Client: The target is a DUF5615 domain-containing protein from Cyanophyceae, and the binder is a nanobody of 119 residues. I number both chains sequentially from their first residue, so these are not standard antibody numbers.

Target sequence: MIRLYLDEDSQDRSLLRALRARNIDAIAVQEPQTEGLIDVEQLRLATKQRRVLYSHNIGDFYQLHTEFIASGEKHSRIALLAQNYSVGEQVRAILEFISNKTAEEMESQLEFLSKYLRS

Starting nanobody sequence: QVQLVESGGGLVQAGGTLKLSCAASGSDGELVYEAWYRQAPGKQRELVASITDNDGIFYADSVKGRFTISKDNAENTLYLRMNSLKPEDTAVYYCKAIVLYGGELILYWGQGTQVTVSS

Folding the sequences together gives this model.
């Protein structure tokens, strides 16, 4: 069963509440100080927690993914969605992603969730 | 809540060794991520080393091979052993931790300890 880590810039209390209301296991770092986690720390923390990292920060996490692949460092997965979607759309995309993927097939993969929102 | 207190800083000649400690107190949760950062005058804080567990250790390129991060889980204490110190290692060194408590990840910073390396 896929579990989520919402990165610092993508966490939204309404999103967290909506996901948890659907019994989706999602977590985020609470009350970041003036200097929170950098992207590589977030990916490593999510990986240690065995969680898929969900982020709106497409450019930065795509770059980090390519660096992990090149160096042979593994991660638990990155799921990306642009910032211009409503909470409802984000929940729908996440639910479709979870229903279409298994945890076993997903090591060191990167997914764009916008494909789940095409009508 | 958690408090992080760094110690072990001081003045040392180039080529010298120091061991920094970061004691965590008041914790009701699990420490799931710990790191050392440093900030030289007029510069941004930079990651020096991090540890998620004994298998998840990272070092910045500038300190790799000279610095060793470790932790004592029984004492809730994080260490940074710094060998072959250079004047460019002069900085305030900060401890950072992420605590998993009540299903939430909570970020804490220490207050810092000064390390000065004279040539």
């Amino acid at each position: 069963m896929i579990r989520l880590y919402l990165d610092e810039d993508s966490q939204d209390r309404s999103l967290l509440r909506a996901l948890r209301a659907r019994n989706i296991d999602a977590i985020a770092v609470q009350e970041p100080q003036t200097e929170g986690l950098i992207d590589v720390e977030q990916l490593r923390l999510a990986t240690k927690q065995r969680r898929v990292l969900y982020s709106h920060n497409i450019g930065d996490f795509y770059q980090l993914h390519t660096e992990f692949i090149a160096s042979g460092e593994k991660h638990s997965r990155i799921a990306l969605l642009a910032q211009n979607y409503s909470v409802g759309e984000q929940v729908r995309a996440i639910l479709e992603f979870i229903s279409n993927k298994t945890a076993e097939e997903m090591e060191s993969q990167l997914e764009f969730l916008s494909k789940y929102l095409r009508s | 809540q958690v408090q992080l207190v760094e110690s072990g800083g001081g003045l040392v000649q180039a080529g010298g060794t120091l061991k920094l400690s970061c004691a965590a107190s008041g914790s009701d949760g699990e420490l799931v991520y710990e790191a050392w950062y440093r900030q030289a005058p007029g510069k941004q804080r930079e990651l020096v080393a991090s540890i998620t567990d004994n298998d998840g250790i990272f070092y910045a390129d500038s300190v790799k091979g000279r610095f060793t991060i470790s932790k004592d889980n029984a004492e809730n204490t994080l260490y940074l052993r710094m060998n072959s110190l250079k004047p460019e290692d002069t900085a305030v060194y900060y401890c950072k931790a992420i605590v998993l408590y009540g299903g939430e990840l909570i970020l804490y910073w220490g207050q810092g300890t000064q390390v000065t390396v004279s040539s």

How does the starting design sit on the target?

Consultant: The model does not settle on a placement for it, so there are no starting contacts that deserve trust. Structures and changes in binding alike are a computer model's predictions here; none of them has been observed in an experiment. Each mutant is compared with the parent sequence, meaning the best design so far, and a mutation stays only if it improves on that parent.

Client: Begin in CDR3, the longest of the loops that usually do the binding. What does I98V do?

Consultant: I98V is computed to be favorable, by a plain margin, and it joins the parent sequence. The model now finds a placement it trusts, in which V98 rests against L37 and L45 of the target. Both are greasy side chains, and valine suits them because it is nonpolar too. Since I98 has no reliable placement to compare with, the contacts can't say why the smaller side chain does better.

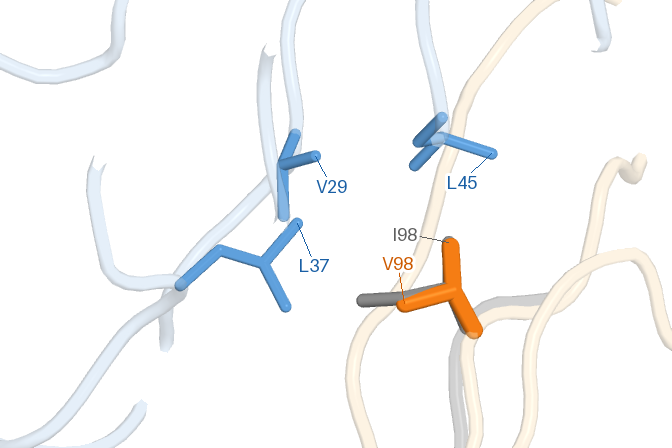
Close-up of I98V, with the old side chain in gray, the new one in orange and the target's V29, L37 and L45 in blue. The close-ups each come from a single predicted structure, whose polar contacts are dashed; the text goes by what most predictions agree on, which may be fewer bonds.

Client: Next is CDR2. What happens with T52D?

Consultant: Predicted affinity falls by a large amount, so T52 stays. In the parent sequence, T52 lies against the target's K48. With D52 the model no longer commits to a placement. This is a surprise on charge alone, since a negative aspartate near a positive lysine might be expected to help. The contacts don't explain the loss.

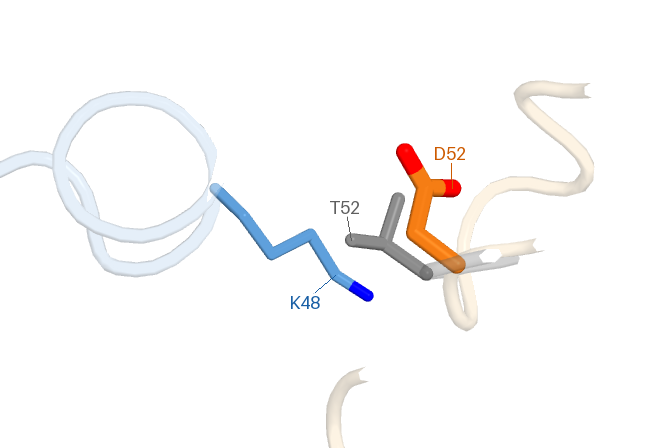
Close-up of T52D beside the target's K48.

Client: And Y33V, in CDR1?

Consultant: This mutation is computed to be strongly unfavorable, and the parent sequence keeps Y33. The tyrosine makes a hydrogen bond to the target's E41 and leans on the same residue. The mutant has no trusted placement, so neither contact can be counted on. A likely reason is lost bulk: valine is much smaller than tyrosine and covers less of the target.

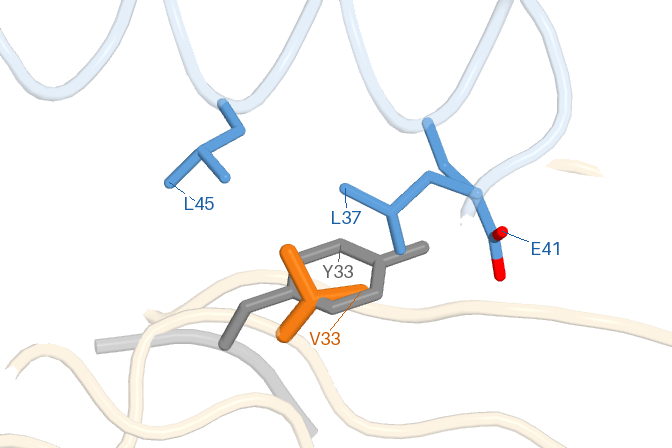
Close-up of Y33V near the target's L37, E41 and L45.

Client: Back in CDR3, what if E104Q removes a negative charge?

Consultant: It is computed to be close to neutral, so the mutation isn't carried forward. E104 forms a salt bridge with the target's R20, and it both hydrogen-bonds to and rests on Q30. Uncharged Q104 can't form the salt bridge, and it keeps only the contact with Q30's surface. Meanwhile the neighboring L105 of the binder gains a backbone-to-backbone hydrogen bond with the target's A28 and settles against it. Those gains may offset the loss.

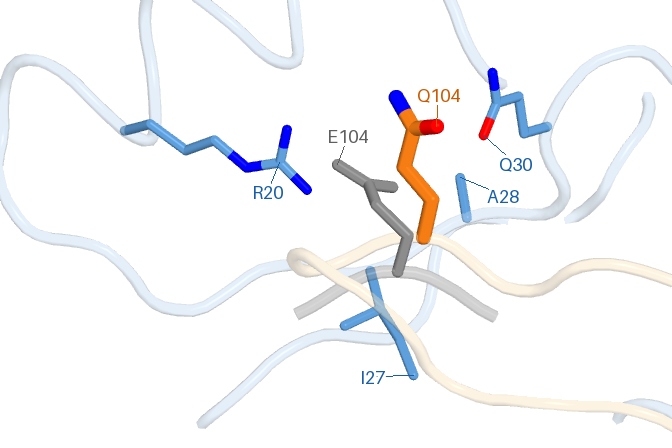
Close-up of E104Q with the target's R20, I27, A28 and Q30.

Client: What about a double mutant, D53R in CDR2 with I106A in CDR3?

Consultant: Predicted affinity falls, plainly, and both mutations are dropped. In the parent sequence, D53 forms a salt bridge with the target's K48 and lies along it, while I106 only grazes Q30. The double mutant has no dependable placement. Arginine carries the same positive charge as K48, so repulsion is a plausible part of the problem, but alanine also trims I106, and nothing here separates the two.

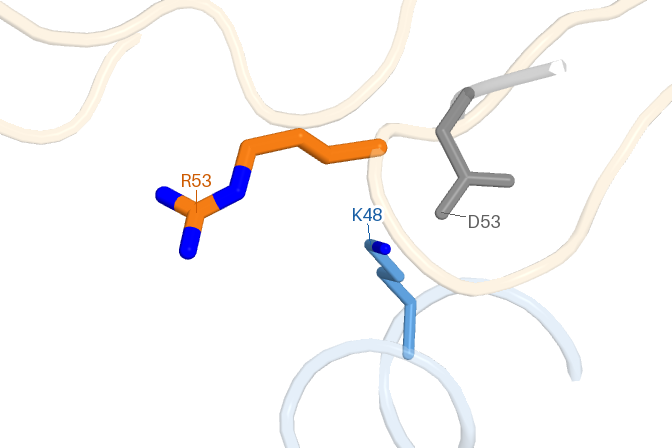
Close-up of D53R, with the mutant laid onto the earlier design's pose beside the target's K48.

Client: L107I, also in CDR3, only rearranges the same atoms. Does it matter?

Consultant: It is computed to be favorable by a large margin, and I107 enters the parent sequence alongside V98. Yet the residue's own contacts read the same before and after: V29, G36 and L37 of the target. Elsewhere, Y33 now reaches L45, and L105 gains a backbone hydrogen bond and packing at A28. Against that, K96 leaves L37 and W109 loses a hydrogen bond to the backbone of E35. The two side chains are equally greasy and equal in size, so the difference presumably lies in shape, but the contacts don't account for so large a gain.

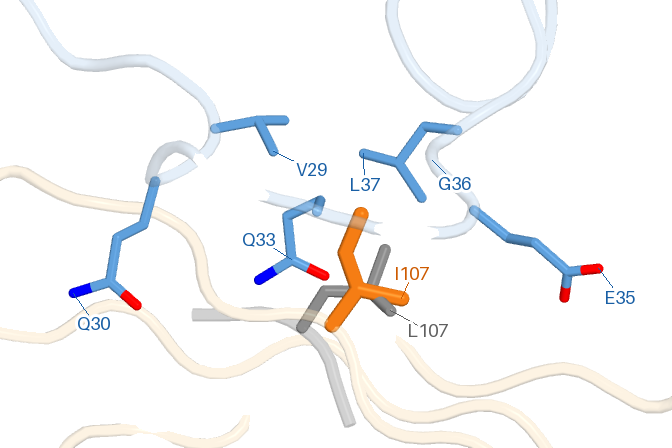
Close-up of L107I with the target's V29, Q30, Q33, E35, G36 and L37.

Client: Does K96R, at the start of CDR3, make use of the same positive charge?

Consultant: No, predicted affinity falls, and K96 remains. The charge does keep its partner: both K96 and R96 form a salt bridge with the target's E41. Both also hydrogen-bond to the backbone of G36, and arginine adds the backbone of E35. What disappears is the packing of the side chain against E41, along with a contact between the binder's L47 and the target's I38. Arginine is bulkier than lysine, so it may simply fit less well here.

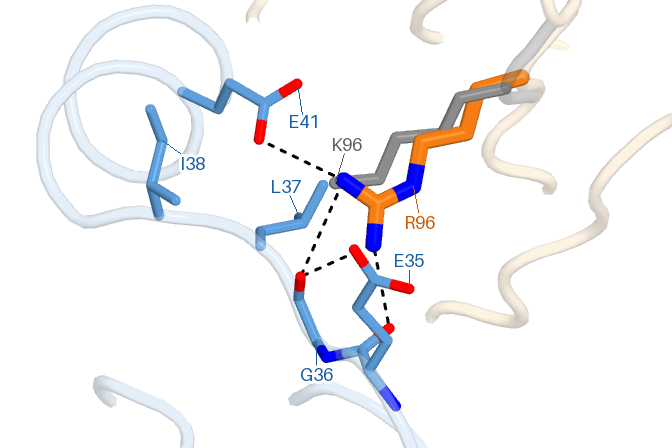
Close-up of K96R with the target's E35, G36, L37, I38 and E41.

Client: In CDR2, what does D55Y bring?

Consultant: Nothing measurable in the model: the mutant is computed to be neutral, and D55 stays. Neither the aspartate nor the tyrosine makes a steady contact with the target. Swapping a small charged side chain for a large aromatic one changes little when the position has no partner, which fits the result.

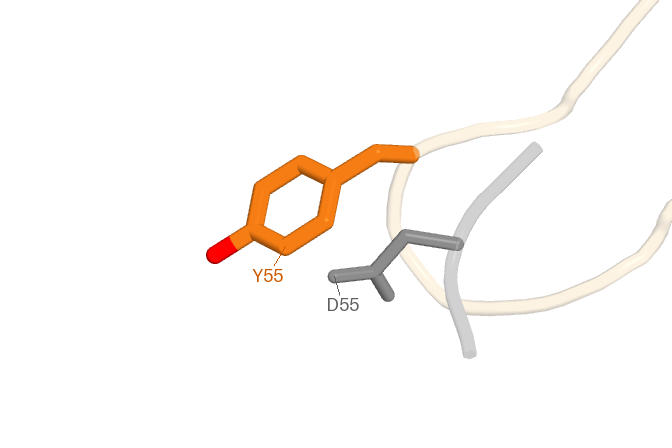
Close-up of D55Y, where no target residue is close enough to be drawn.

Client: Now two neighbors in CDR3 together, I106Y and I107V?

Consultant: The pair is computed to be unfavorable, so both isoleucines stay. Y106 still lies against the target's Q30, as I106 does. V107 keeps V29 and L37 but lets go of G36, which fits its being one carbon shorter. Around them, L100 loses I27 and L105 loses L45, while K96 regains L37 and W109 regains its hydrogen bond to the backbone of E35. The lost greasy contacts may outweigh the gains, though the model doesn't show which mutation is responsible.

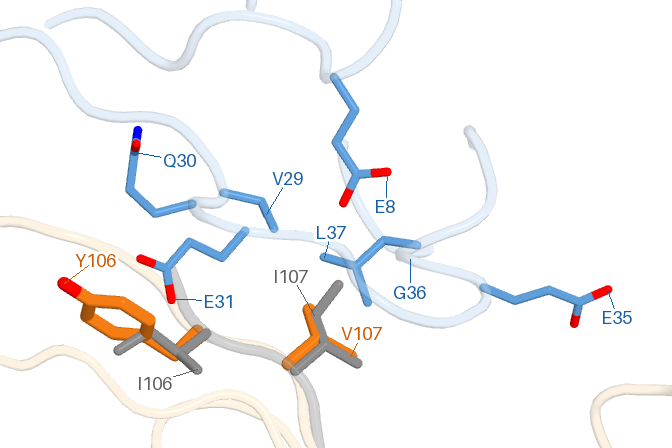
Close-up of I106Y and I107V with the target's E8, V29, Q30, E31, E35, G36 and L37.

Client: L105 keeps coming up. What does L105T do?

Consultant: Predicted affinity falls, and L105 is kept. In the parent sequence this leucine sits among Y5, I27, A28, V29 and L45 of the target, and its backbone hydrogen-bonds with the backbones of A28 and Q30. In the mutant the whole binder takes up a different pose, where T105 touches the target's F112 instead. Threonine is smaller and more polar than leucine, so it is probably a poor filler for such a greasy site.

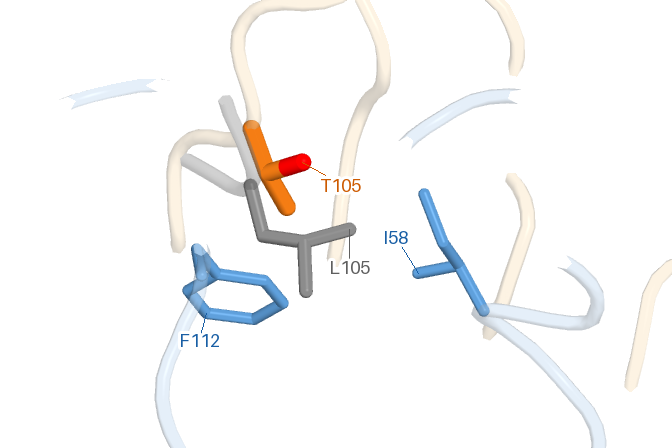
Close-up of L105T near the target's I58 and F112, with the old binder laid onto the new pose.

Client: F58Y, at the end of CDR2, adds a single hydroxyl. Is that useful?

Consultant: It is computed to make no real difference, and the parent sequence keeps F58. Both aromatic rings rest against the target's R44 and E73. Y58 also hydrogen-bonds to E73, as a polar hydroxyl can. The extra bond earns no predicted gain, perhaps because it only replaces one the side chains would otherwise make with water.

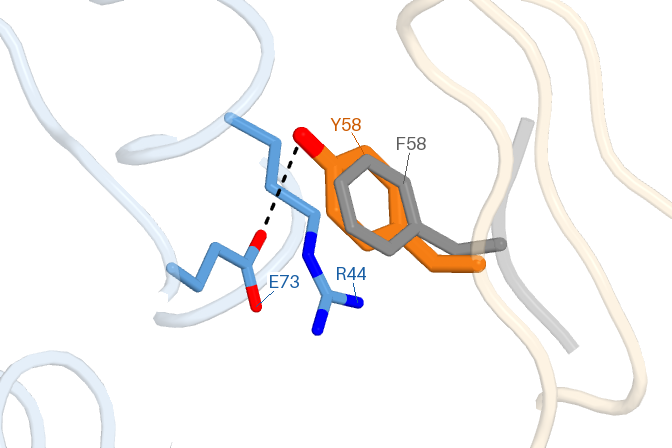
Close-up of F58Y with the target's R44 and E73.

Client: Staying in CDR2, how does the pair G56S and I57A fare?

Consultant: Predicted affinity rises by a plain margin, and both mutations join V98 and I107 in the parent sequence. The contacts offer no reason. Neither position has a steady contact with the target before or after, and the one listed change is a loss, L47 of the binder leaving I38 of the target. Alanine does expose less greasy surface than isoleucine, but whether that matters, and which mutation helps, stays open.

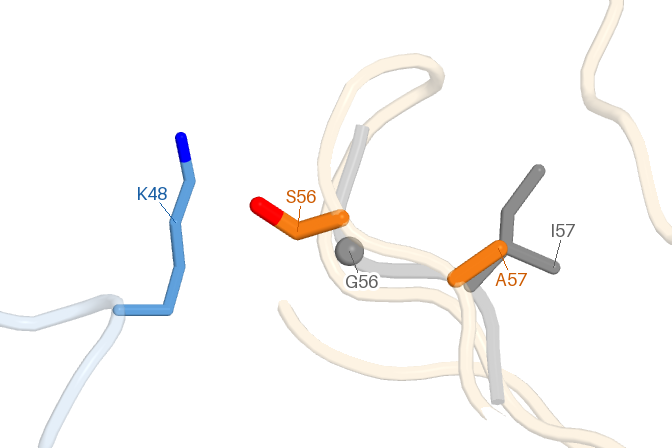
Close-up of G56S and I57A, with the target's K48 nearby.

Client: Does E34M in CDR1 gain anything by trading a charge for a greasy side chain?

Consultant: No, predicted affinity stays about level, and E34 remains. Neither side chain has a steady contact with the target, so the change from charged to nonpolar has no partner there to please or offend.

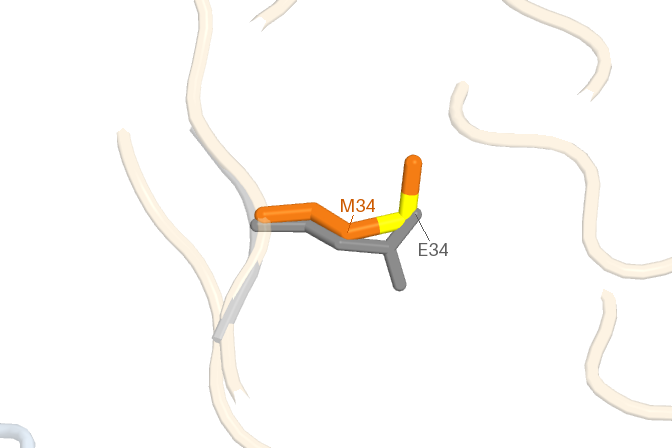
Close-up of E34M, where no target residue is close enough to be drawn.

Client: And T52L together with D55G, both in CDR2?

Consultant: The double mutant is computed to be neutral, so neither mutation is adopted. L52 keeps T52's contact with the target's K48 and adds L45, as a longer, greasier side chain might. N54 of the binder also moves onto K48. In exchange, Y33 loses L45 and V98 loses L37. Position 55 still touches nothing. The gains and losses look roughly balanced.

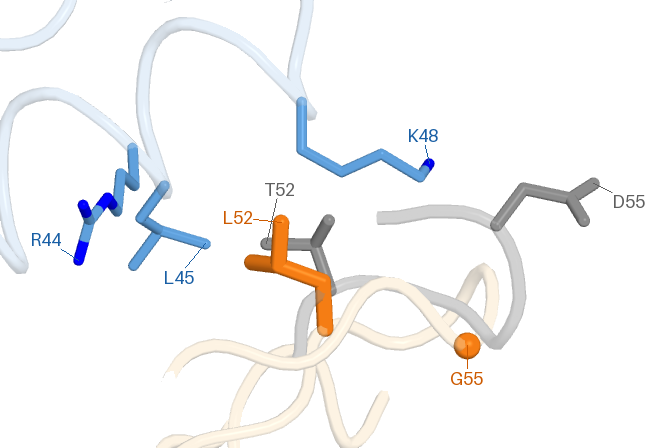
Close-up of T52L and D55G with the target's R44, L45 and K48.

Client: What does N54K do, between those two positions?

Consultant: It is computed to be strongly unfavorable, and N54 stays. N54 has no steady contact in the parent sequence. K54 lies against N57 of the target, a residue outside the parent's interface, which suggests that the binder has shifted. The contacts don't show why one lysine should cause this.

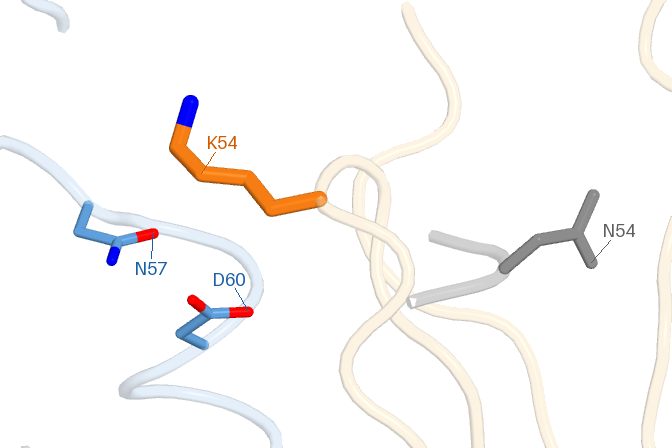
Close-up of N54K near the target's N57 and D60, with the old binder laid onto the new pose.

Client: Does N54K behave the same when Y33L comes with it?

Consultant: No, this double mutant is computed to be about neutral, though it isn't carried forward either. K54 now has no steady contact. L33 gives up the hydrogen bond to the target's E41 but still rests against E41 and L45. Nearby, L47 gains I38, T52 gains R44, and S56 gains a hydrogen bond to R44. F58 loses E73, V98 loses L37, and E104 loses its hydrogen bond to Q30. So the harm predicted for N54K depends on its surroundings, for reasons the contacts leave unclear.

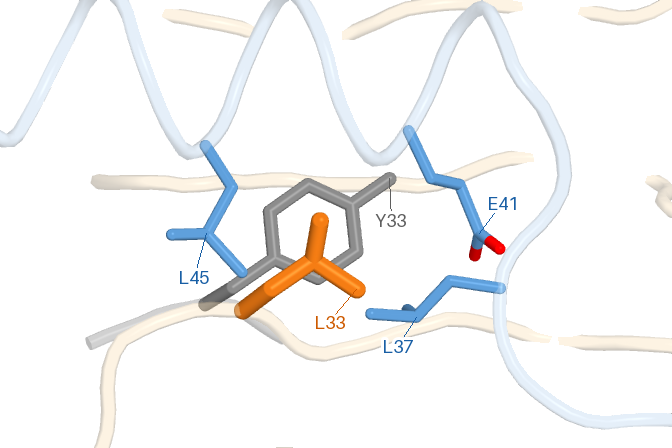
Close-up of Y33L in the double mutant, with the target's L37, E41 and L45.

Client: Returning to position 52, what about the small step T52S?

Consultant: Predicted affinity falls, and T52 stays. Both side chains touch the target's K48, so the contact itself survives. Serine lacks threonine's methyl group, and the likeliest reason is that it covers K48 less well.

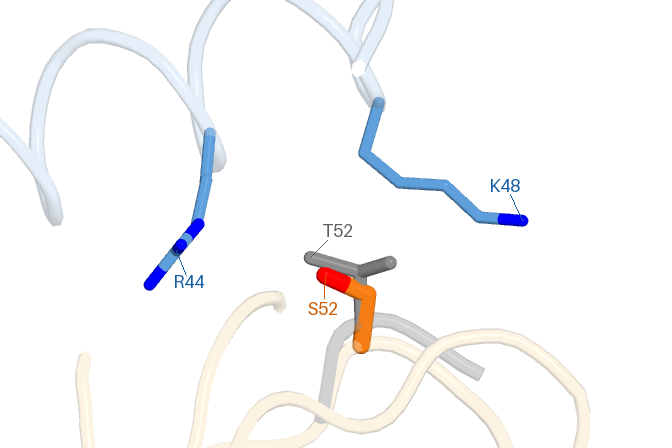
Close-up of T52S with the target's R44 and K48.

Client: And Y33L without the lysine at 54?

Consultant: It is computed to be neutral, so Y33 stays in the parent sequence. L33 again loses the hydrogen bond to the target's E41 and keeps its hold on E41 and L45. L47 gains I38, while T52 and S56 gain R44; F58 loses E73, and E104 loses its hydrogen bond to Q30. Set beside Y33V, this suggests that bulk at position 33 counts for more than the hydroxyl.

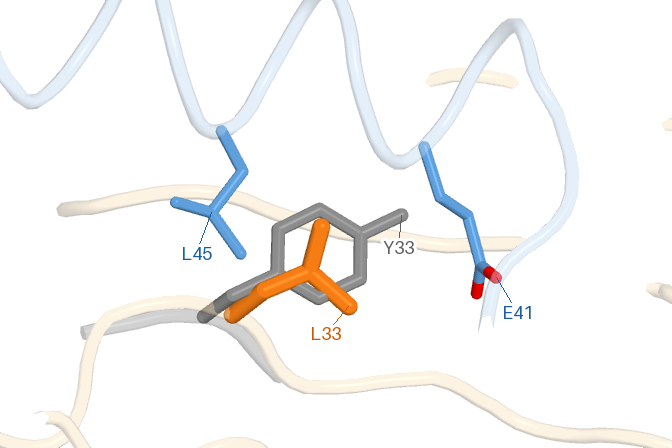
Close-up of Y33L with the target's E41 and L45.

Client: Which sequence comes out best overall?

Consultant: The one carrying I98V, L107I, G56S and I57A. Its predicted affinity is far above that of the starting design, and its placement is one the model trusts.

Best nanobody sequence: QVQLVESGGGLVQAGGTLKLSCAASGSDGELVYEAWYRQAPGKQRELVASITDNDSAFYADSVKGRFTISKDNAENTLYLRMNSLKPEDTAVYYCKAVVLYGGELIIYWGQGTQVTVSS

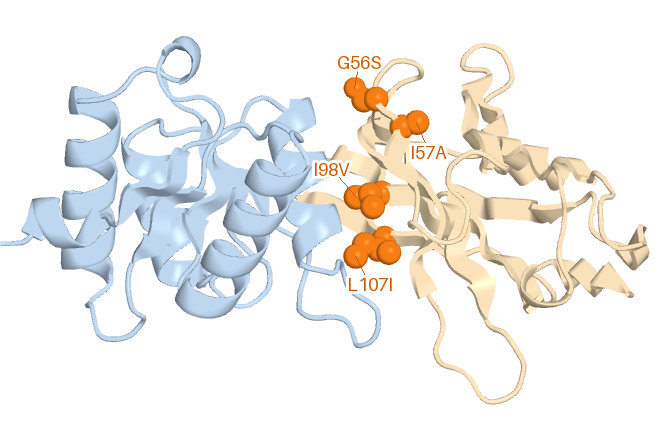
The whole complex, with the target in pale blue, the binder in pale orange and the side chains that differ from the start as orange spheres.

Client: So what does this target want from a binder?

Consultant: The predictions favor a greasy CDR3 core. L105 sits among Y5, I27, A28, V29 and L45 of the target, and threonine is a poor substitute. V98 on L37, L100 on I27 and I107 on G36 and L37 extend that core. Isoleucine is preferred to leucine at 107; valine there is tested only alongside I106Y, so its own effect is unknown.

Around the core, charge and polarity should match. The target's E35 and E41 suit positive or hydrogen-bonding side chains: K96, R45, Y33, Y37 and W109 all serve them. Matching charge isn't enough, though, since K96R is predicted to be worse. The target's K48 pairs with D53, and reversing that charge looks risky, although D53R is tested only together with I106A. E104 reaches R13 and Q30, yet glutamine does about as well in the model, so its charge seems useful rather than essential.

Position 33 wants bulk: tyrosine or leucine, not valine. Position 52 favors threonine, tolerates leucine when paired with D55G, and does worse with serine or aspartate. Position 58 accepts either phenylalanine or tyrosine.

Positions 34 and 55 touch nothing and tolerate the changes tried. Lack of contact is no guarantee of safety, however: N54K alone is predicted to be very harmful, while S56 and A57 together help without a visible reason. The advice is to protect the greasy core first, match the charges around it, and treat the unexplained effects as open questions until binding is measured.